# Side-chain swaps in an antibody Fv against a DUF6894 protein

The target is a DUF6894 domain-containing protein from Methylobacterium; the sequence used may be a single domain of it. The site spans strands, loops and a helical stretch, and mixes acidic with hydrophobic side chains.

Target sequence: MASNFYFDLRGSRTVIIDQEGIVAKDLNEAIVEALAALREMRASGELDEFGDGWKLAIRDDKGVVQKAFSIW

Starting Fv: VH: QVQLVQSGAEVKKPGSSVKVSCKASGGSFLGFAMHWVRQAPGQGLEYLGYILPRYDKTNYNEKFKGRVTITADKSTSTAYMELSSLRSEDTAVYYCARDTYETGDTLEEYWGQGTMVTVSS VL: DVVMTQSPLSLPVTLGQPASISCRSSQSLLSSNGDNNLYWFQQRPGQSPRRLIYKGSNRDSGVPDRFSGSGSGTDFTLKISRVEAEDVGVYYCMQRLQGIRTFGQGTKLEIK

Structure prediction before any mutation:
Amino acid sequence: MASNFYFDLRGSRTVIIDQEGIVAKDLNEAIVEALAALREMRASGELDEFGDGWKLAIRDDKGVVQKAFSIW
Amino acid sequence: QVQLVQSGAEVKKPGSSVKVSCKASGGSFLGFAMHWVRQAPGQGLEYLGYILPRYDKTNYNEKFKGRVTITADKSTSTAYMELSSLRSEDTAVYYCARDTYETGDTLEEYWGQGTMVTVSS
Amino acid sequence: DVVMTQSPLSLPVTLGQPASISCRSSQSLLSSNGDNNLYWFQQRPGQSPRRLIYKGSNRDSGVPDRFSGSGSGTDFTLKISRVEAEDVGVYYCMQRLQGIRTFGQGTKLEIK
């Protein structure tokens, strides 16, 4: 069953909320989309201002963080 | 195919503001930063800043902080750059640009056609 | 601020001959993951800029193989192995360290 997933940027004291999300059939599809988005953001230089310890977190439509990846 | 189309040329008086639009078509609007760069006549490229539409997050070149505001309208896939307190040295062509990551390690980049802003008394 | 210095600023070249453009940054552009945050752009007369090289040495899609980038850290070079008429324009290096970007002054390539 398809649902919404959100790709928040999380630091130690700060969370930058994904305001759009994506629709994916399951967490595995959301992970594929998140890794693609992360690769694009790294390449474009969007993440250059974020230091070590920052993560991209996949949050489901119930607000639960299901998976997180180091930005760097 | 990604295409960036900018608003038309503007003539402005000193002290006023200008707002340039950049409409994106093809590809994902939310997945990429939109960058703004300007070029004064006969001179080099100068970076203004960017927006991440997904997060509504901006970062500006300190030289323009306080005068530049970059926004995005997700419903129309359009980014905007507004420059206030205009002076004659702000006369330039203003470009929007964005990068995409394509299959493999190849990065694709796209530029708008440029918007001439002339500031004169 | 990271200052980018190009040389030469004017580069007249005979058609078919090689060209070389140097770019030096005031800080190392080498990130901890081994990438160089250095990019090369071409701007043909009357056109928007076009990226040629990303991350120091990688050619963008559609860029002819006569263009190559090299260097690391603070010193980078763009080479054109055999200049063609379509290569006329201004070439810029750019850094993307820490989000805010700066460009070199530009190198104007002309056919003499």
């Amino acid at each position: 069953m398809a649902s919404n997933f959100y790709f928040d940027l999380r630091g130690s004291r700060t969370v930058i909320i994904d305001q759009e999300g994506i629709v994916a059939k399951d967490l595995n599809e959301a992970i594929v989309e998140a890794l693609a988005a992360l690769r694009e953001m790294r390449a474009s230089g969007e993440l250059d201002e974020f230091g070590d310890g920052w993560k991209l977190a996949i949050r489901d439509d119930k607000g639960v963080v299901q998976k997180a990846f180091s930005i760097w | 195919q990604v295409q960036l189309v900018q608003s038309g040329a503007e003539v402005k008086k000193p002290g006023s503001s200008v707002k340039v639009s950049c409409k994106a078509s093809g590809g994902s609007f939310l997945g990429f930063a939109m960058h703004w760069v300007r070029q004064a006549p006969g001179q080099g490229l100068e970076y203004l800043g960017y927006i991440l539409p997904r997060y509504d997050k901006t970062n500006y070149n300190e030289k323009f902080k306080g005068r530049v505001t970059i926004t995005a309208d997700k419903s129309t896939s359009t980014a905007y750059m507004e420059l206030s307190s205009l002076r004659s040295e702000d006369t330039a062509v203003y470009y929007c640009a964005r990068d995409t990551y394509e299959t493999g390690d190849t990065l694709e980049e796209y530029w708008g056609q440029g918007t001439m802003v002339t500031v004169s008394s | 601020d990271v200052v980018m210095t190009q040389s030469p600023l004017s580069l007249p070249v005979t058609l078919g001959q090689p060209a070389s453009i140097s770019c030096r940054s005031s800080q190392s552009l080498l990130s901890s993951n081994g990438d160089n945050n250095l990019y090369w752009f071409q701007q043909r007369p009357g056109q928007s800029p076009r990226r040629l090289i990303y991350k120091g040495s990688n050619r963008d899609s559609g860029v002819p193989d006569r263009f190559s980038g090299s260097g690391s850290g603070t010193d980078f070079t763009l080479k054109i192995s055999r200049v063609e008429a379509e290569d006329v324009g201004v070439y810029y290096c750019m850094q993307r360290l820490q989000g805010i970007r700066t460009f070199g002054q530009g190198t104007k390539l002309e056919i003499k």

Nothing here is measured in a lab: the structures are predicted, and each effect is judged from the computed interface. Numbering runs sequentially along each chain. Binder residues are marked VH or VL, and unmarked residues belong to the target. Each variant is built on and compared with the incumbent, the best design so far.

## 1. VH D56N + VH K57Y

In CDR-H2, VH Asp56 grazes Gln19, while VH Lys57 rests on Ile16 and Phe50 and forms a salt bridge with Glu49. The variant is a better predicted binder and becomes the incumbent. VH Asn56 remains peripheral, and VH Tyr57 lies against Ile16, Phe50 and Glu49, hydrogen-bonding to the last. A ring with a polar tip may suit this mixed patch, though removing an acid near an acidic target could also help.

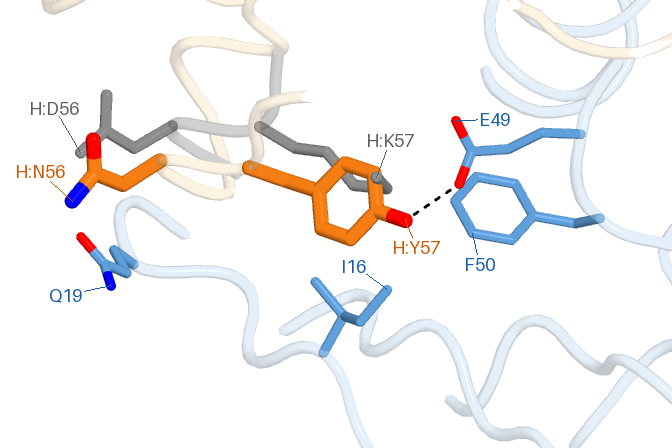
VH K57Y + VH D56N beside Ile16, Gln19, Glu49 and Phe50, with old side chains gray, new ones orange and target residues blue. The close-ups each come from a single predicted structure, whose polar contacts are dashed; the text counts only contacts that most of the models share.

## 2. VH N56L + VH N59Y

VH Asn56 hardly reaches Gln19, and VH Asn59, also in CDR-H2, hydrogen-bonds to Glu49. These swaps give a poorer predicted binder and are dropped. VH Leu56 settles against Gln19, but VH Tyr59 finds no lasting contact. The added packing probably fails to repay the lost hydrogen bond.

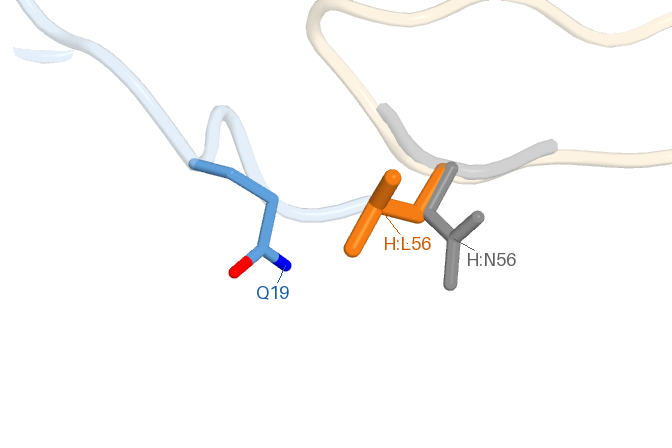
VH N56L next to Gln19.

## 3. VH L107R + VL G99S

VH Leu107 in CDR-H3 leans on Ser44, and VL Gly99 in CDR-L3 skims Asp48 and Glu49. The result is a far poorer predicted binder, so the incumbent stays. The Fv cannot be placed reliably on the target, leaving no contacts to explain the loss.

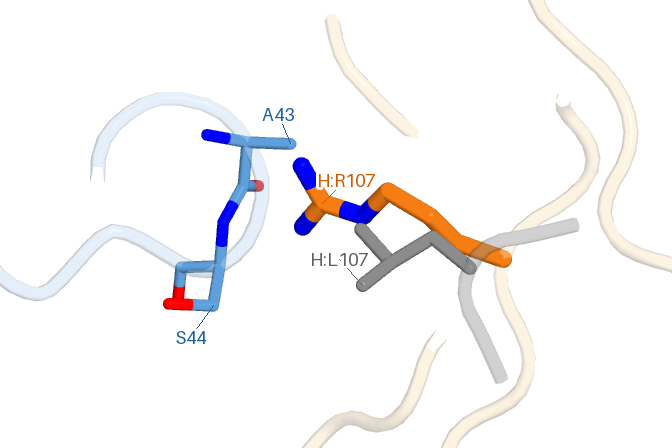
VH L107R laid onto the earlier design's pose, near Ala43 and Ser44.

## 4. VH L52W + VL S32G

VH Leu52 in CDR-H2 contacts Glu46, while VL Ser32 in CDR-L1 has no consistent partner. A far better predicted binder emerges, and both swaps are kept. VH Trp52 retains Glu46 and reaches Leu9, Met41 and Leu47, whereas VL Gly32 stays off the target. The large indole probably fills a hydrophobic patch beyond leucine's reach, although the swap is not tested alone.

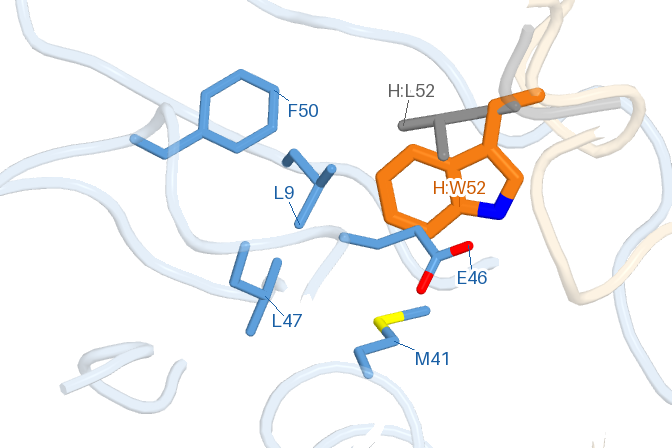
VH L52W among Leu9, Met41, Glu46, Leu47 and Phe50.

## 5. VH F32N + VH W52K

VH Phe32 in CDR-H1 covers Glu40 and Ser44, and VH Trp52 occupies the hydrophobic patch. This pair makes a much poorer predicted binder and is discarded. VH Asn32 makes only glancing contact. VH Lys52 forms a salt bridge with Glu46 and touches Phe50, but gives up Leu9, Met41 and Leu47. Charge pairing seems a weak substitute for the lost aromatic packing.

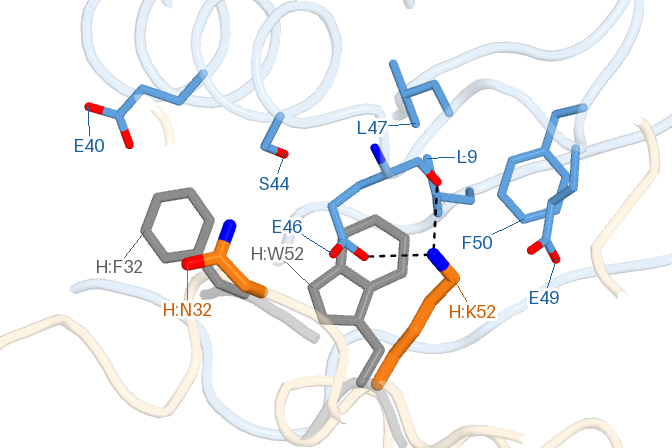
VH W52K + VH F32N with Leu9, Glu40, Ser44, Glu46, Leu47 and Phe50.

## 6. VH W52F + VH Y57Q + VH D99L

VH Trp52 spans Leu9, Met41, Glu46 and Leu47; VH Tyr57 meets Ile16, Glu49 and Phe50; VH Asp99 in CDR-H3 brushes Ser44. The incumbent holds, as this is a far poorer predicted binder. VH Phe52 keeps only Met41 and Glu46, VH Gln57 keeps only Ile16, and VH Leu99 remains marginal. Shrinking both aromatics likely leaves too much hydrophobic surface uncovered.

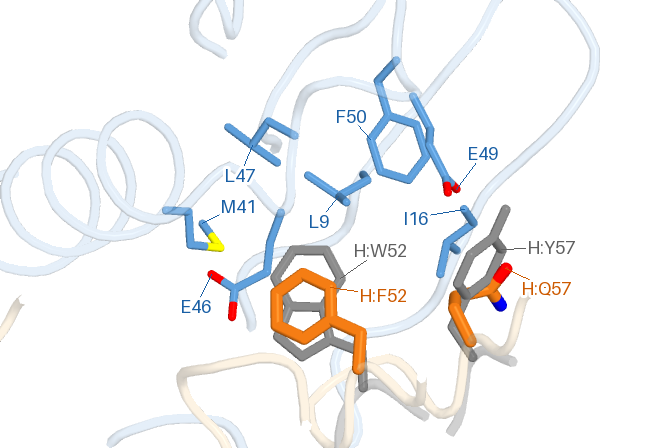
VH W52F + VH Y57Q facing Leu9, Ile16, Met41, Leu47, Glu49 and Phe50.

## 7. VH Y55P + VH D99E

VH Tyr55 in CDR-H2 hydrogen-bonds to the Phe7 backbone and nestles among Leu9, Ile16, Ile17, Asp18 and Met41. VH Asp99 just reaches Ser44. The variant is a much poorer predicted binder and is set aside. Its pose is too uncertain to read, but proline removes both ring and hydroxyl and may distort the loop.

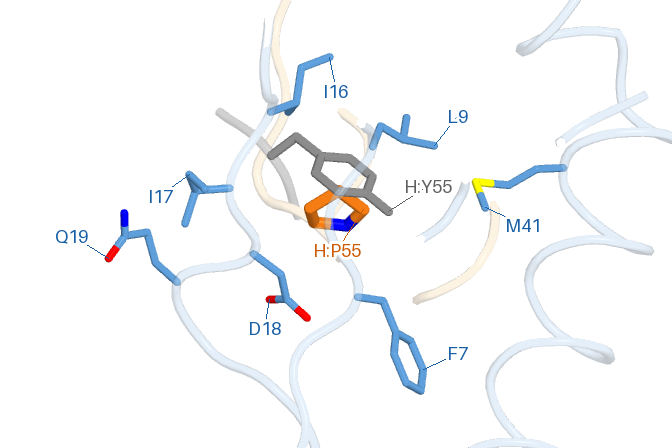
VH Y55P with Phe7, Leu9, Ile16, Ile17, Asp18 and Met41.

## 8. VH L30S + VH F32Y + VL L97V

In CDR-H1, VH Leu30 lies against Glu20, and VH Phe32 against Glu40 and Ser44. VL Leu97 in CDR-L3 has no stable contact. Together the swaps yield a better predicted binder, the new incumbent. VH Ser30 hydrogen-bonds to Glu20, which loses its salt bridge with framework VH Lys74. VH Tyr32 keeps Ser44, and VL Val97 stays uninvolved. A hydroxyl plausibly suits the Glu20 carboxylate better than leucine does.

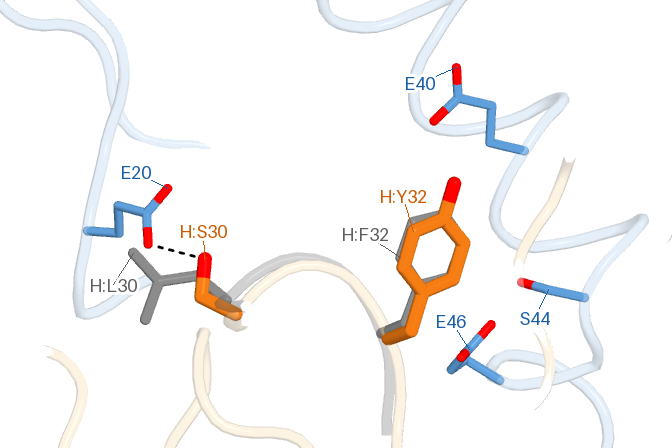
VH F32Y + VH L30S near Glu20, Glu40, Ser44 and Glu46.

## 9. VH Y55F + VH D99I

VH Tyr55 bonds to the Phe7 backbone, while VH Asp99 lightly touches Ser44 and Glu46. This is a poorer predicted binder, and neither swap is kept. VH Phe55 preserves the ring's packing without the hydrogen bond, and VH Ile99 gains nothing. The missing hydroxyl is a likely cause, though VL Arg96 also loses a salt bridge with Asp48.

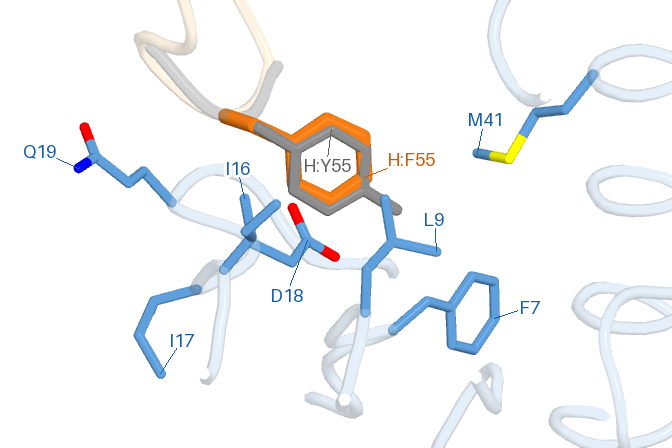
VH Y55F beside Phe7, Leu9, Ile16, Ile17, Asp18 and Met41.

## 10. VH Y32L + VH R54L + VL G99K

VH Tyr32 rests on Ser44, and VL Gly99 skims Asp48 and Glu49. VH Arg54 in CDR-H2 makes a salt bridge with Asp18 and a main-chain hydrogen bond with Gln19. A far poorer predicted binder results, leaving the incumbent in place. VH Leu54 keeps the main-chain bond but cannot pair with the charge, and VH Leu32 sits loosely. VL Lys99 contacts Glu49, which loses its bond to VH Asn59. The lost polar contacts probably contribute.

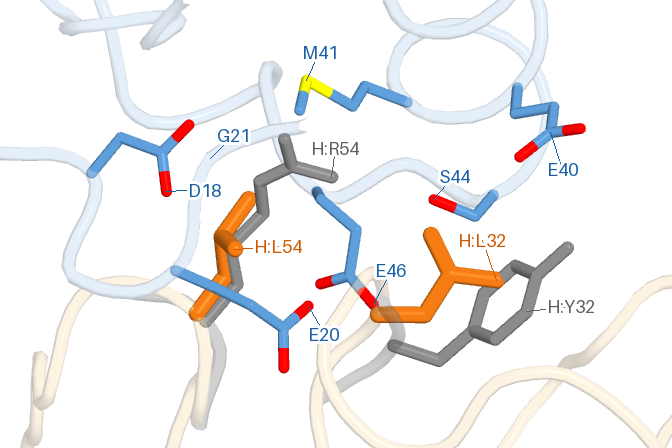
VH R54L + VH Y32L with Asp18, Glu20, Glu40, Ser44 and Glu46.

## 11. VH Y55G + VH L107G + VL R96Q

VH Tyr55 engages Phe7 and the surface around Ile16, and VH Leu107 touches Ser44. VL Arg96 in CDR-L3 bonds to the Ser44 backbone and pairs with Asp48. The variant is rejected as a much poorer predicted binder. No dependable pose emerges, perhaps because several supports vanish at once.

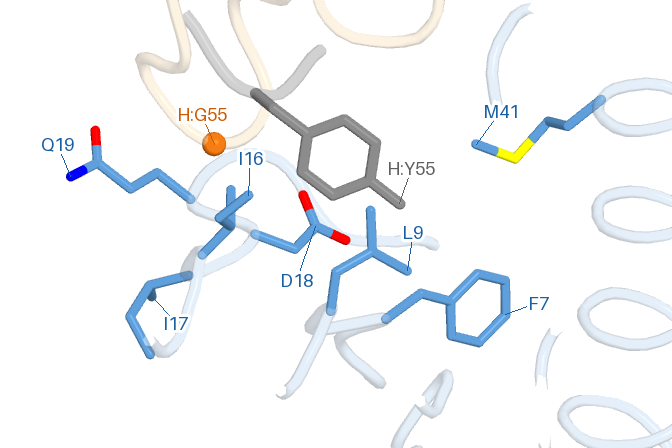
VH Y55G near Phe7, Leu9, Ile16, Ile17, Asp18 and Met41.

## 12. VH A33V + VH R54G + VH Y101F

VH Ala33 in CDR-H1 bonds to Glu46 through its backbone, VH Arg54 pairs with Asp18, and VH Tyr101 in CDR-H3 covers Glu40 and Ala43. The swaps produce a far poorer predicted binder and are dropped. VH Val33 and VH Phe101 preserve their contacts, while VH Gly54 retains only the main-chain bond to Gln19. As in variant 10, losing the Asp18 salt bridge is a leading suspect.

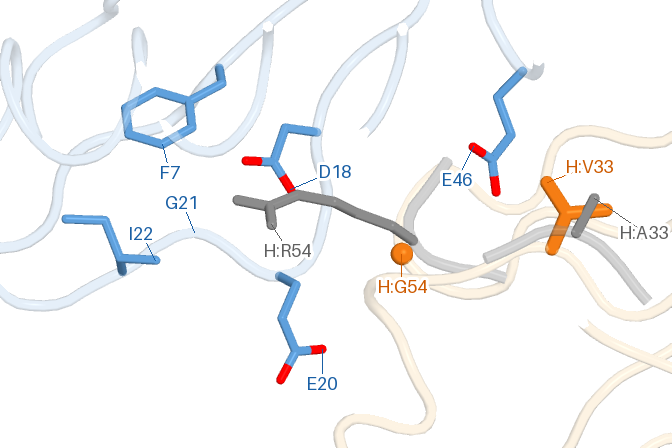
VH R54G + VH A33V with Phe7, Asp18, Glu20 and Glu46.

## 13. VH A33K + VH W52K + VL R96Y

VH Ala33 bonds to Glu46, VH Trp52 fills the hydrophobic patch, and VL Arg96 holds Ser44 and Asp48. The incumbent stands against a much poorer predicted binder. VH Lys33 gains a salt bridge with Glu49 but loses the backbone bond, and VH Lys52 and VL Tyr96 scarcely meet the target. Again, a new charge pair apparently cannot offset lost packing and hydrogen bonds.

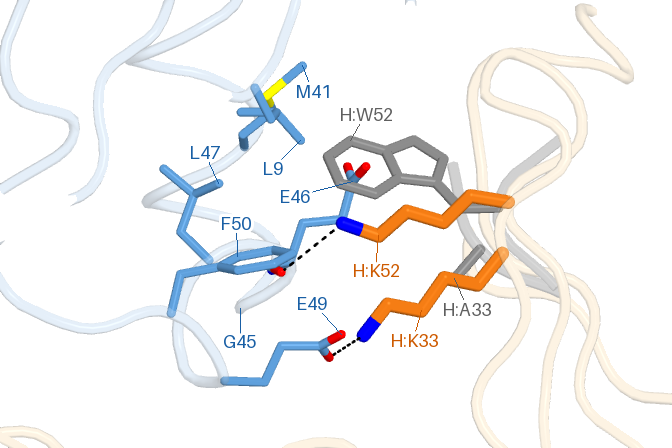
VH W52K + VH A33K among Leu9, Met41, Glu46, Leu47, Glu49 and Phe50.

## 14. VH G31K + VL S31L + VL N37S

VH Gly31 in CDR-H1 grazes Glu46. In CDR-L1, VL Ser31 has no regular partner and VL Asn37 brushes Asp48. This variant is a better predicted binder and takes over as incumbent. VH Lys31 forms a salt bridge with Glu40, VL Leu31 lies against Asp48 and Trp72, and VL Ser37 hydrogen-bonds to Asp48. Each swap engages a nearly idle position, so any of them may contribute.

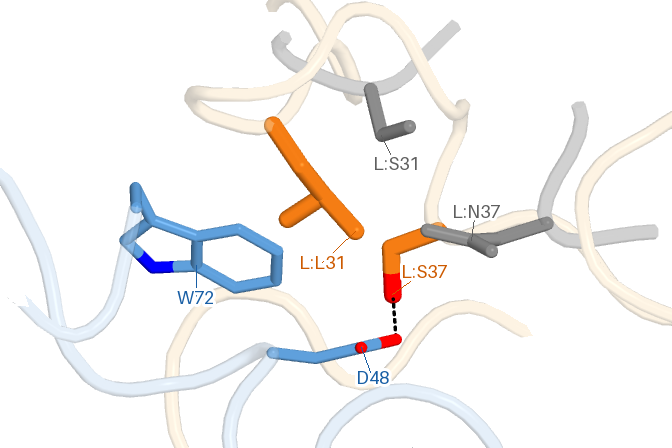
VL S31L + VL N37S beside Asp48 and Trp72.

## 15. VL R96E + VL G99H

VL Arg96 now bonds to the backbones of Ser44 and Gly45 and pairs with Glu46, while VL Gly99 hardly touches Glu49. The outcome is a poorer predicted binder, which is not carried forward. VL Glu96 loses those bonds and sits close to Asp48, and VL His99 remains marginal. Charge repulsion likely compounds the loss.

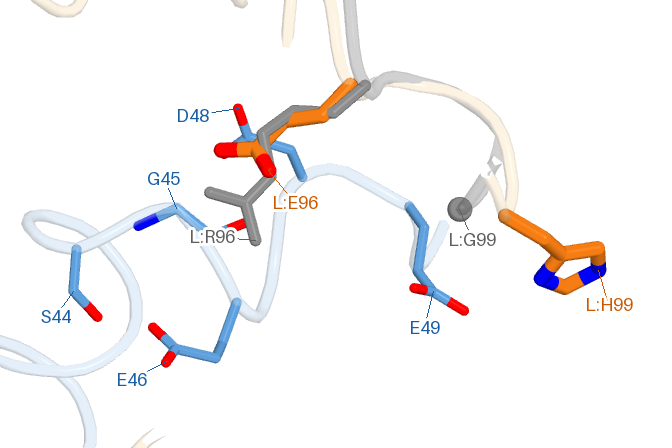
VL R96E + VL G99H with Ser44, Gly45, Glu46, Asp48 and Glu49.

## 16. VH Y55F + VL N37S position to arginine (S37R)

The swaps are VH Y55F + VL S37R. VH Tyr55 hydrogen-bonds to the Phe7 backbone, and VL Ser37 to Asp48. The pair gives a poorer predicted binder, so the incumbent remains. VH Phe55 again keeps its packing without the bond. VL Arg37 reaches the backbones of Asp48 and Phe50, while VL Leu31 slips off Asp48. The parallel with variant 9 suggests that the tyrosine hydroxyl matters, though neither variant isolates it.

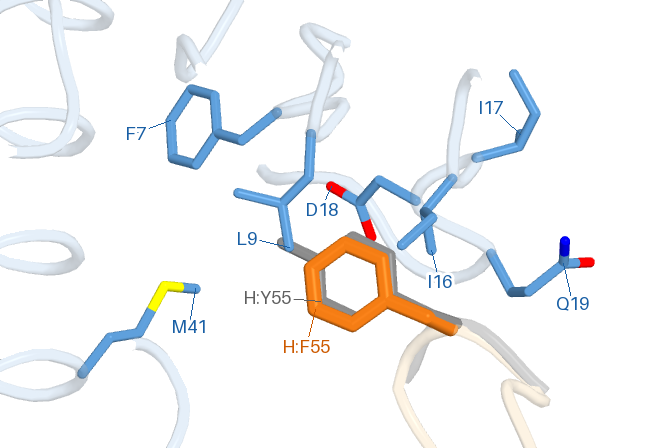
VH Y55F with Phe7, Leu9, Ile16, Ile17, Asp18 and Met41.

## The best design and what the predictions favor

Variant 14 is the best overall, a far better predicted binder than the start, with a confidently modelled interface. It carries VH L30S + G31K + F32Y + L52W + D56N + K57Y and VL S31L + S32G + N37S + L97V.

Final Fv: VH: QVQLVQSGAEVKKPGSSVKVSCKASGGSFSKYAMHWVRQAPGQGLEYLGYIWPRYNYTNYNEKFKGRVTITADKSTSTAYMELSSLRSEDTAVYYCARDTYETGDTLEEYWGQGTMVTVSS VL: DVVMTQSPLSLPVTLGQPASISCRSSQSLLLGNGDNSLYWFQQRPGQSPRRLIYKGSNRDSGVPDRFSGSGSGTDFTLKISRVEAEDVGVYYCMQRVQGIRTFGQGTKLEIK

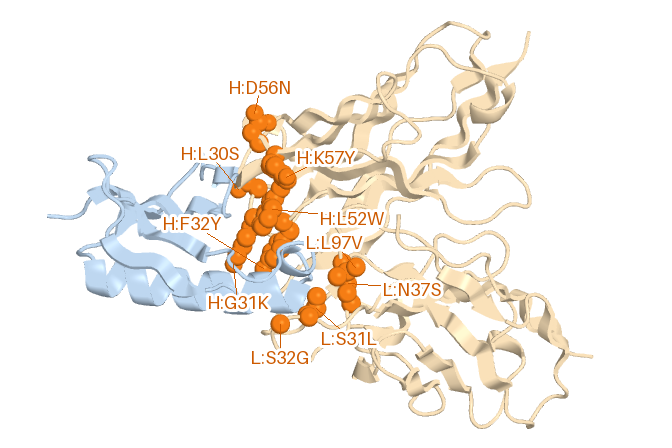
The whole final complex, with the target pale blue, the binder pale orange and side chains that differ from the start as orange spheres.

Because every variant combines swaps, preferences at single positions are inferred. The predictions favor an interface centered on CDR-H2: tryptophan at VH 52 over Leu9 and Met41, arginine at VH 54 for Asp18, tyrosine at VH 55 for both packing and the Phe7 backbone bond, and tyrosine at VH 57 against Ile16.

Around that core, they favor partners for the target's acids: small hydroxyls at VH 30 and VL 37 for Glu20 and Asp48, and positive side chains at VH 31 and VL 96 for Glu40 and Glu46. Leucines at VL 31 and VH 107 add packing against Trp72 and the helix at Ala43 and Ser44, respectively.

The predictions argue against shrinking the CDR-H2 aromatics, removing the VH Tyr55 hydroxyl or the VH Arg54 charge, and placing an acid beside Asp48. Although the site is acidic, added positive charge appears useful only where it meets a carboxylate without displacing hydrophobic packing.